The target is 6,7-dimethyl-8-ribityllumazine synthase from Gammaproteobacteria.

Target sequence: MNRVQKFSVGIIRTSWYEEKIEIIVNEITKHQNLKCEIIQVPGSLELAQAGKRLLQSKKSPLDALIFCGIVVRGQTSHYELVTTETFRSIGSLALEYPEVRMINNVFCVENKRQLENRIQKNTSNNVEALISSLVNS

Starting minibinder: DDDADDFLRRLAGMTLRELIRRYPDGFRFPFRDRNGRDYVLVYRRRDGDPFFFIKSRHSYFFLFFDDDAAFRSMRRFLRLLVRRS

The two are predicted to dock like this:
Amino acid sequence: MNRVQKFSVGIIRTSWYEEKIEIIVNEITKHQNLKCEIIQVPGSLELAQAGKRLLQSKKSPLDALIFCGIVVRGQTSHYELVTTETFRSIGSLALEYPEVRMINNVFCVENKRQLENRIQKNTSNNVEALISSLVNS
Amino acid sequence: DDDADDFLRRLAGMTLRELIRRYPDGFRFPFRDRNGRDYVLVYRRRDGDPFFFIKSRHSYFFLFFDDDAAFRSMRRFLRLLVRRS
């Protein structure tokens, strides 16, 4: 196990909360056994579509897609619609490409303070679960 | 798939806090989607945080949530997978 095996991973990330999203992305890209390609989209509603475009553009198969985003409950009822459609569309894409691991790393929080203790830790847990899944396949 | 519908109905009646209390050791729930594909929904705690993933023979779909809105979105997605068989 000393040889560096690289898994090909697409990171599809949102644009809001840039400083926090960078922490999330760095937590993924620090892993030496991941070869990452990063695609940035405006918001979480665009995540699944961009993931599909990346999958369709590749000559070689991707091993995984990791969807990264932050949705904070705001002043309107749109939070429920945004989170629901984001999860639905990512799930639908995962079923369309069952050979590709898909990780929903979108944080849905009531306020930004809830992010401070969660984004790095929970991202690390998701990436470790992903790597374990890939190694044990 | 009456068992899958019953389980998902039970989940629909819970907050995330109630889920954590009801299943302190987590759970594994096998289900079949409307196309006949077999999956396992796994719920666990990692470092105190809820962690969900859906596993099949060939794919993993990881769900993370930390509030009731994400939990409701996950449950809605699961019901879409199993209904309309």

Every structure and binding outcome here was predicted by computation, and none was measured in an assay.

The first mutant changed the binder's fourth strand: Y to H at position 60, F to M at 62, L to Q at 63 and F to E at 64. The starting design had no reliable docked position, so these residues had no known partners. With the mutations introduced, predicted affinity fell, and the start remained the reference. The mutant did not dock convincingly either, leaving no contacts to explain the drop.

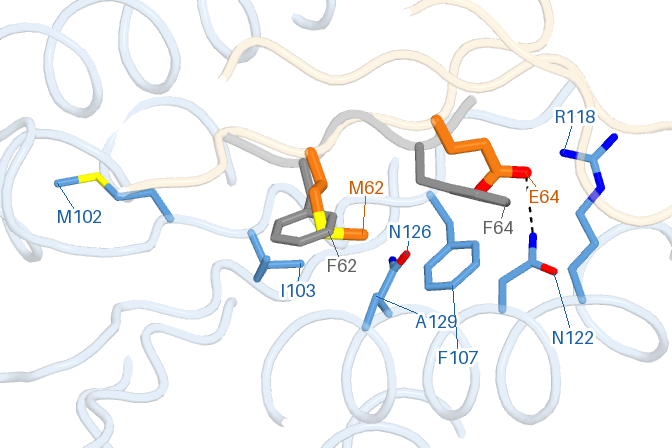
F to M at 62 and F to E at 64 near target M102, F107 and N126, with old side chains gray, new ones orange and target residues blue. In every panel, a dashed line is a polar contact in that particular model; only those that persist from model to model count as bonds in the text.

Next came L to H at position 81, in the binder's third helix, again with no known partner. The model reported improved binding, and this mutant became the reference. The binder now docked, with H81 against target L95. Histidine may suit this spot by offering leucine a flat face while tolerating water.

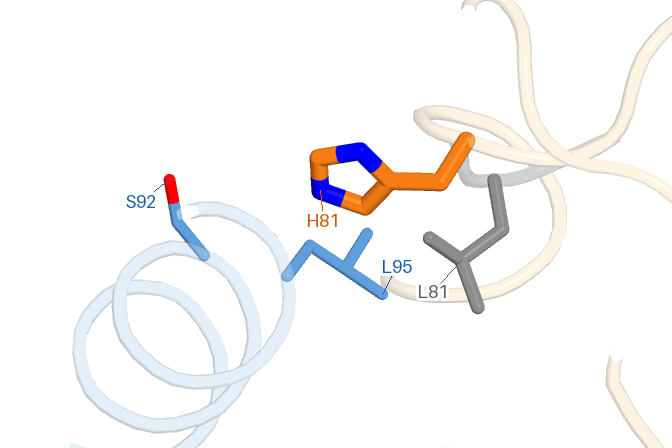
L to H at 81, with target S92 and L95.

Another mutant combined Y to W at position 60, F to S at 62, R to H at 72 and F to M at 77. Binder Y60 had touched target R101 and S133 and paired backbones with M102. F62 had lain on target N104, R72 had formed a salt bridge with target E80, and F77 had covered target G91 and L95. As a result of the mutations, predicted affinity decreased. Docking became uncertain, perhaps because the strand and helix were disturbed together.

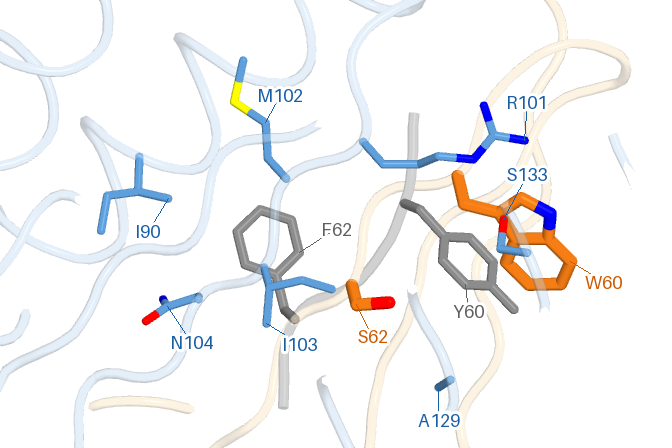
Y to W at 60 and F to S at 62, with target R101, M102 and N104.

H to R at position 58 was paired with Y to L at 60. Binder H58 had touched target E99 and hydrogen-bonded through its backbone to R101, while Y60 lay against target R101 and S133. Once both were in the sequence, computed affinity was higher, and the pair was carried forward. Both backbone bonds survived, L60 contacted target R101 and I103, and binder F61 reached target A94. Leucine may fit better beside the nonpolar I103, though either mutation could be responsible.

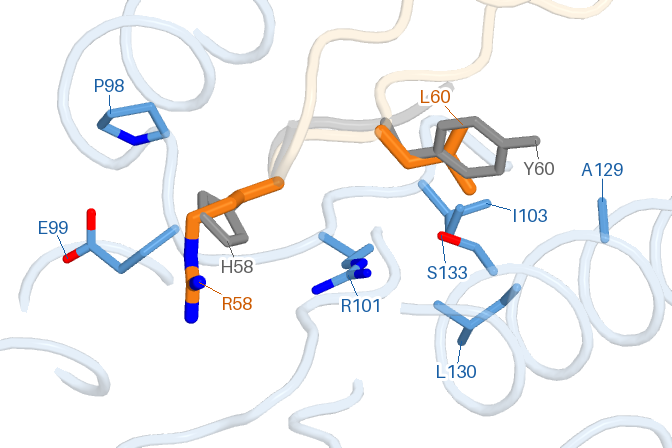
Y to L at 60 and H to R at 58, with target E99, R101 and I103.

Then came R to N at position 46, F to Y at 62, F to S at 64 and D to L at 67. On the target, R46 had held N125, F62 had contacted M102, I103, N126 and A129, F64 had touched N122 and N126, and D67 had met C108 and the V109 backbone. With these introduced, predicted affinity fell sharply. No dependable complex emerged, and no single mutation could be blamed.

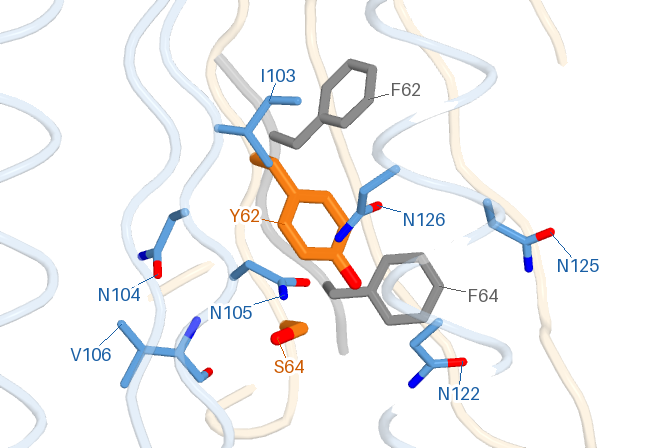
F to Y at 62 and F to S at 64, with target I103, N122 and N126.

D to W at position 67 was tested alone, replacing the loop aspartate that touched target C108 and hydrogen-bonded to the V109 backbone. The model reported impaired binding. Tryptophan found no stable partner, and binder F64 lost target N122. A small carboxylate can accept a hydrogen bond from a backbone, which this bulky ring cannot, and that probably mattered.

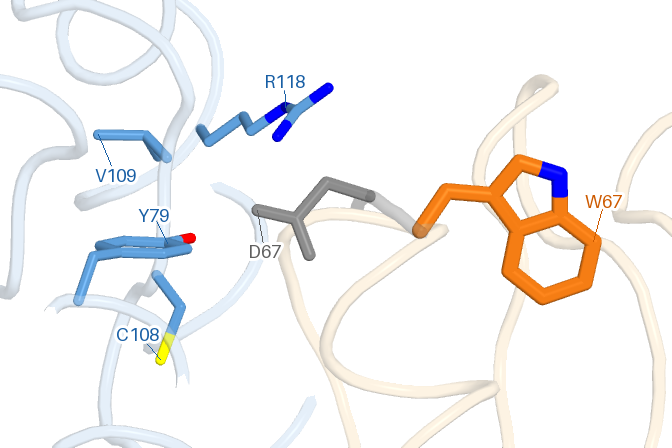
D to W at 67, with target C108 and V109.

The next mutant carried Y to S at position 39, L to F at 60, L to A at 63 and L to E at 80. On the target, Y39 had rested on L95, L60 on R101 and I103, and L63 on N104, while L80 grazed R88. Predicted affinity decreased greatly as a result. The binder had no clear placement, plausibly because so much nonpolar surface was lost or reshaped.

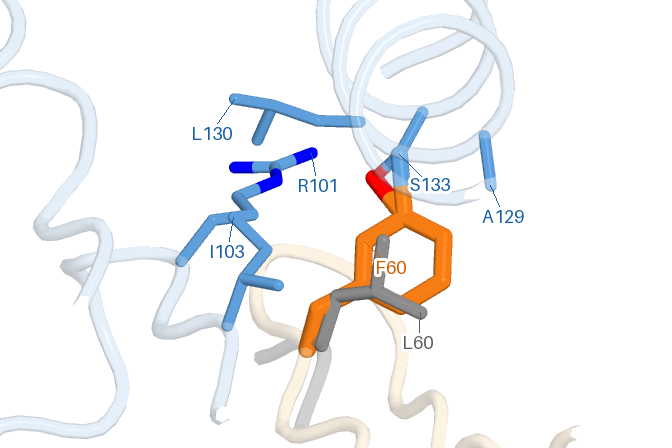
L to F at 60, with target R101 and I103.

F to N at position 64 replaced a ring lying against target N122 and N126. Once it was in the sequence, computed affinity was higher, and this mutant became the reference. The asparagine only brushed target N105, F107 and N126, so no strong new contact explained the gain. This largely polar patch may simply have been a poor home for a large ring.

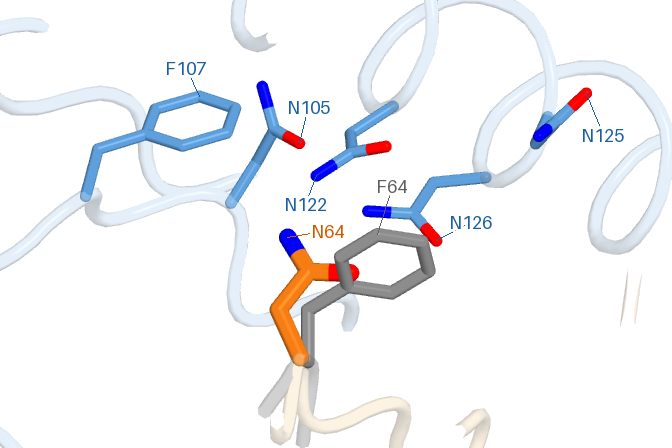
F to N at 64, with target N105, F107, N122 and N126.

F to Y at position 61 added a hydroxyl to a ring nestled against target I90, G91, A94 and M102. With it introduced, predicted affinity fell. Tyrosine kept those contacts, reached target N104 and hydrogen-bonded to the G91 backbone, while binder F62 paired backbones with target M102. The added contacts did not pay, perhaps because burying a hydroxyl in a nonpolar patch costs more than one bond returns.

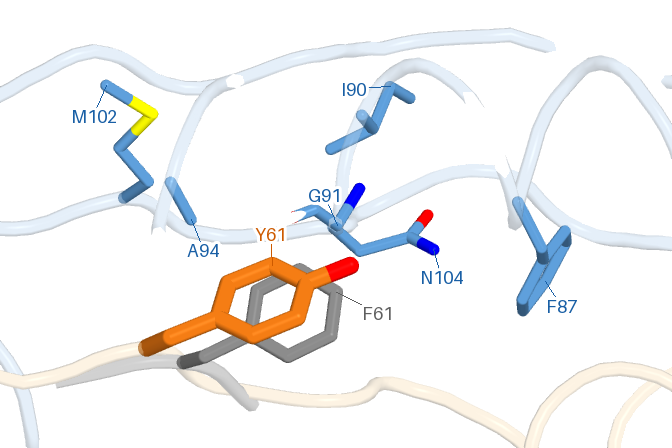
F to Y at 61, with target I90, G91, A94 and M102.

F to L at position 61 altered the same ring and its patch of target I90, G91, A94 and M102. The model reported weaker binding. Leucine kept only target M102, suggesting that being nonpolar was not enough without phenylalanine's reach.

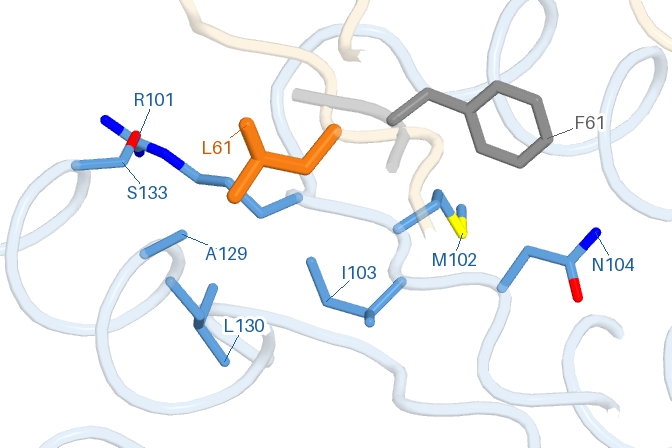
F to L at 61, with target M102, I103 and N104.

F to Y at position 61 returned alongside R to E at 46, N to P at 64 and A to L at 69. Besides F61's nonpolar patch, the target contacts at stake were R46's bond to the N125 backbone, N64's light touches around F107, and A69's with Y79, T83, F87 and C108. As a result, predicted affinity decreased steeply. E46 lost the bond, Y61 lost target M102, P64 made only glancing contacts and L69 made no lasting ones. Proline, lacking a backbone NH, may also have disrupted the strand.

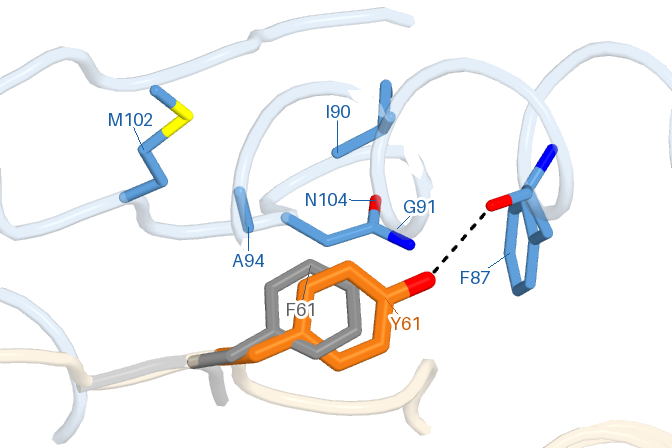
F to Y at 61, with target G91, A94, M102 and N104.

Another mutant made F to L at position 51, L to M at 63, A to T at 69 and A to F at 70. F51 had skimmed target N126 and A129, L63 target N104, and A69 the area around target Y79, while A70 sat on target F87. Once these were in, computed affinity was much lower. M63 reached target N126, T69 met target Y79, and binder F70, M74 and F77 all lay on target F87. However, binder R58 and L60 lost their backbone bonds to the target, so extra helix bulk may have pried the strand loose.

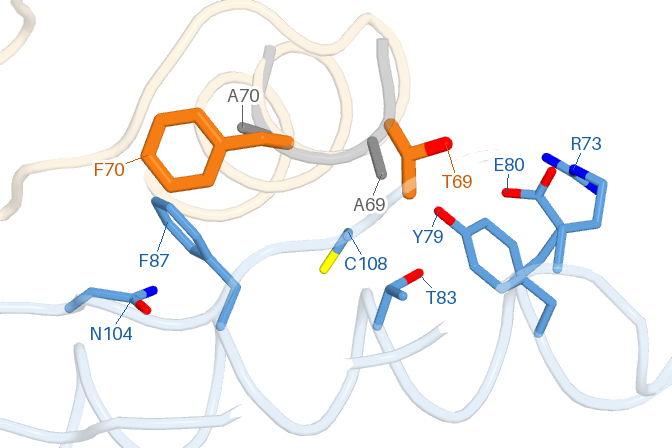
A to T at 69 and A to F at 70, with target Y79, T83 and F87.

Then came D to R at position 38, N to M at 64, D to Q at 66 and A to Q at 70. D38 had no regular partner, N64 had brushed target N105, F107 and N126, D66 had a salt bridge with target R118, and A70 touched target F87. With these introduced, predicted affinity rose greatly, giving a new reference.

Binder Q70 hydrogen-bonded to target N104 and the V106 backbone and rested on C108. Binder M74 and F77 gained target F87, and R76 bonded to target T84. R38 stayed free, M64 and Q66 made only light contact, and the salt bridge disappeared, as did binder contacts with target E99 and R101. Glutamine's long reach and polar tip offer a plausible explanation, but it was never tested alone.

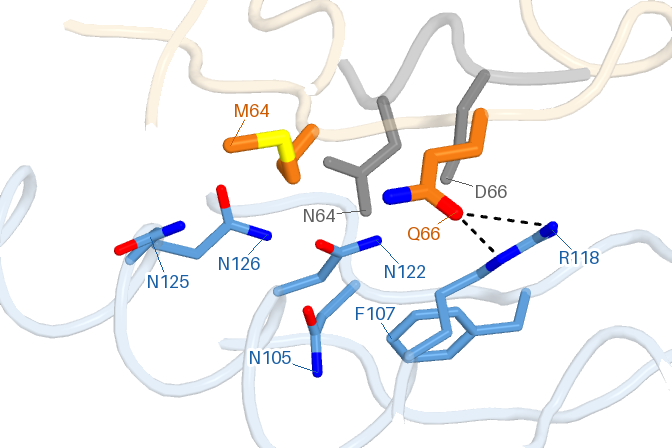
N to M at 64 and D to Q at 66, with target R118, N122 and N126.

The following mutant had D to P at position 47, F to Y at 62, Q to R at 66 and D to N at 67. On the target, D47 had held K121, F62 had grazed M102 and N104, Q66 had grazed R118 and N122, and D67 had bonded to the C108 backbone. The model reported severely impaired binding. The binder shifted, and although Y62 found target I103, N126 and A129, P47 and N67 lost their predecessors' bonds. Binder D49 swapped target K121 for R118, and R66 sat near that same arginine, where like charges probably repelled.

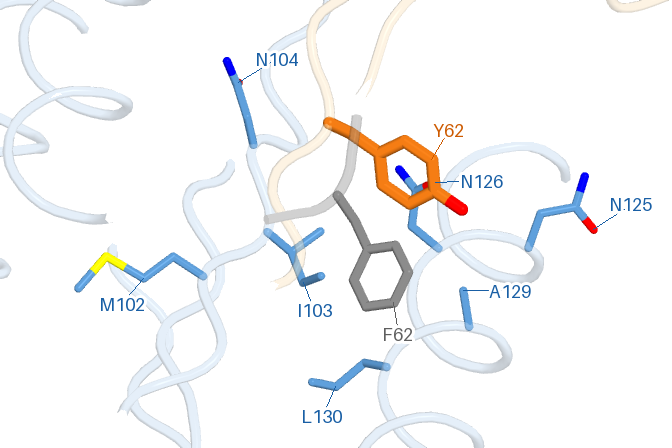
F to Y at 62, with target I103, N126 and A129.

F to V at position 77 shrank a side chain spanning target F87, G91 and L95. Predicted affinity decreased sharply as a result. Valine touched only target R88 and G91, and the binder moved, breaking the links from its D49 to target K121 and its D67 to target C108. The ring likely anchored the whole interface by lying over the space left by glycine, which has no side chain.

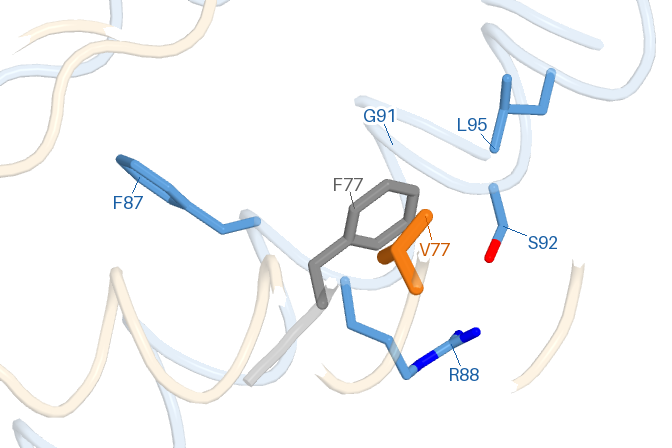
F to V at 77, with target F87, G91 and L95.

F to Y at position 61 was tried on the current reference, where F61 only grazed target M102. Once it was in, computed affinity was far lower. Y61 paired backbones with target M102 and touched S133, but binder D67 lost target C108 and binder A69 lost target T83. The hydroxyl again seemed hard to accommodate, this time at the expense of distant contacts.

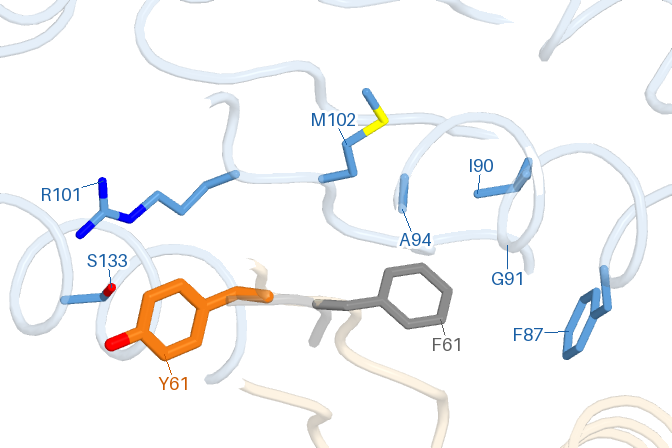
F to Y at 61, with target M102 and S133.

F to Q at position 62 came with D to N at 67. F62 had lightly touched target M102 and N104, and D67 had held target C108. With both introduced, predicted affinity fell steeply. Q62 bonded to target M102, N104 and N126, and N67 to target Y79 and E110. Yet the binder slid, separating its A69 from target Y79 and T83 and its Q70 from target N104. The new bonds apparently could not replace that helix fit.

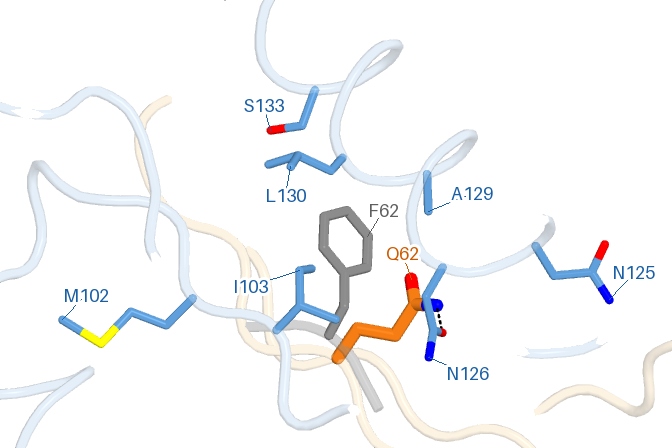
F to Q at 62, with target M102 and N126.

Another mutant combined R to K at position 46, S to N at 59, R to T at 76 and H to R at 81. On the target, R46 had touched N125, S59 had skimmed P98, R76 had bonded to T84 and H81 had rested on L95. The model reported much weaker binding. K46 gained a salt bridge with target E128, N59 met target R101 and R81 kept target L95, but T76 touched target T84 without bonding. Binder Q70 lost target N104, and M74 and F77 lost target F87, suggesting a loosened helix.

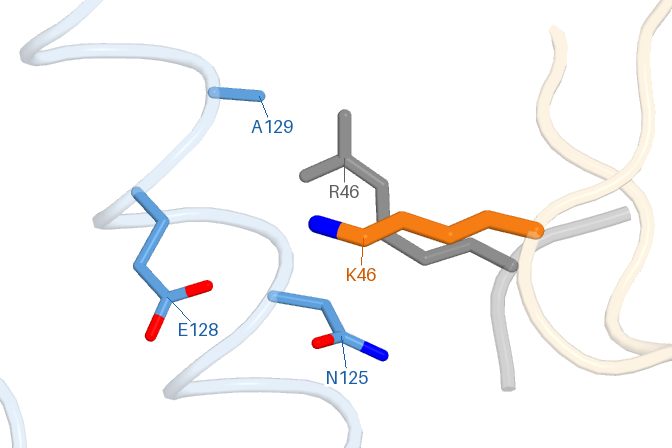
R to K at 46, with target N125 and E128.

The best design was therefore the mutant that introduced Q70. It carried H81, R58 and L60 forward along with R38, M64 and Q66, and was predicted to bind far better than the start, with a confidently modelled interface.

Final sequence: DDDADDFLRRLAGMTLRELIRRYPDGFRFPFRDRNGRRYVLVYRRRDGDPFFFIKSRRSLFFLMFQDDAQFRSMRRFLRLHVRRS

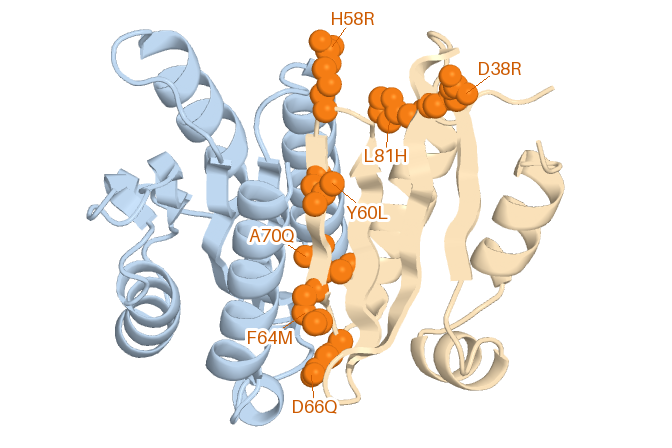
The final complex, with the target pale blue, the binder pale orange and side chains that differ from the start as orange spheres.

The predictions favor a binder helix laid across target F87, G91 and L95. That means a large ring at binder position 77, supported by S73 and M74 on target F87 and by H81 and Y39 on target L95. They favor a small residue at 69 against target Y79 and T83, and polar anchors around it: binder D67 to the target C108 backbone, Q70 to target N104 and V106, R72 to target E80, and R76 to target T84. Further along, binder D47 and D49 hold target K121, R46 rests on target N125, and F51 on target A129.

On the fourth strand, the models prefer phenylalanine at 61 to tyrosine or leucine, and something less bulky than phenylalanine at 64. They argue against shrinking 77, replacing the aspartate at 67, or accepting new hydrogen bonds and salt bridges that come at the cost of the helix's fit.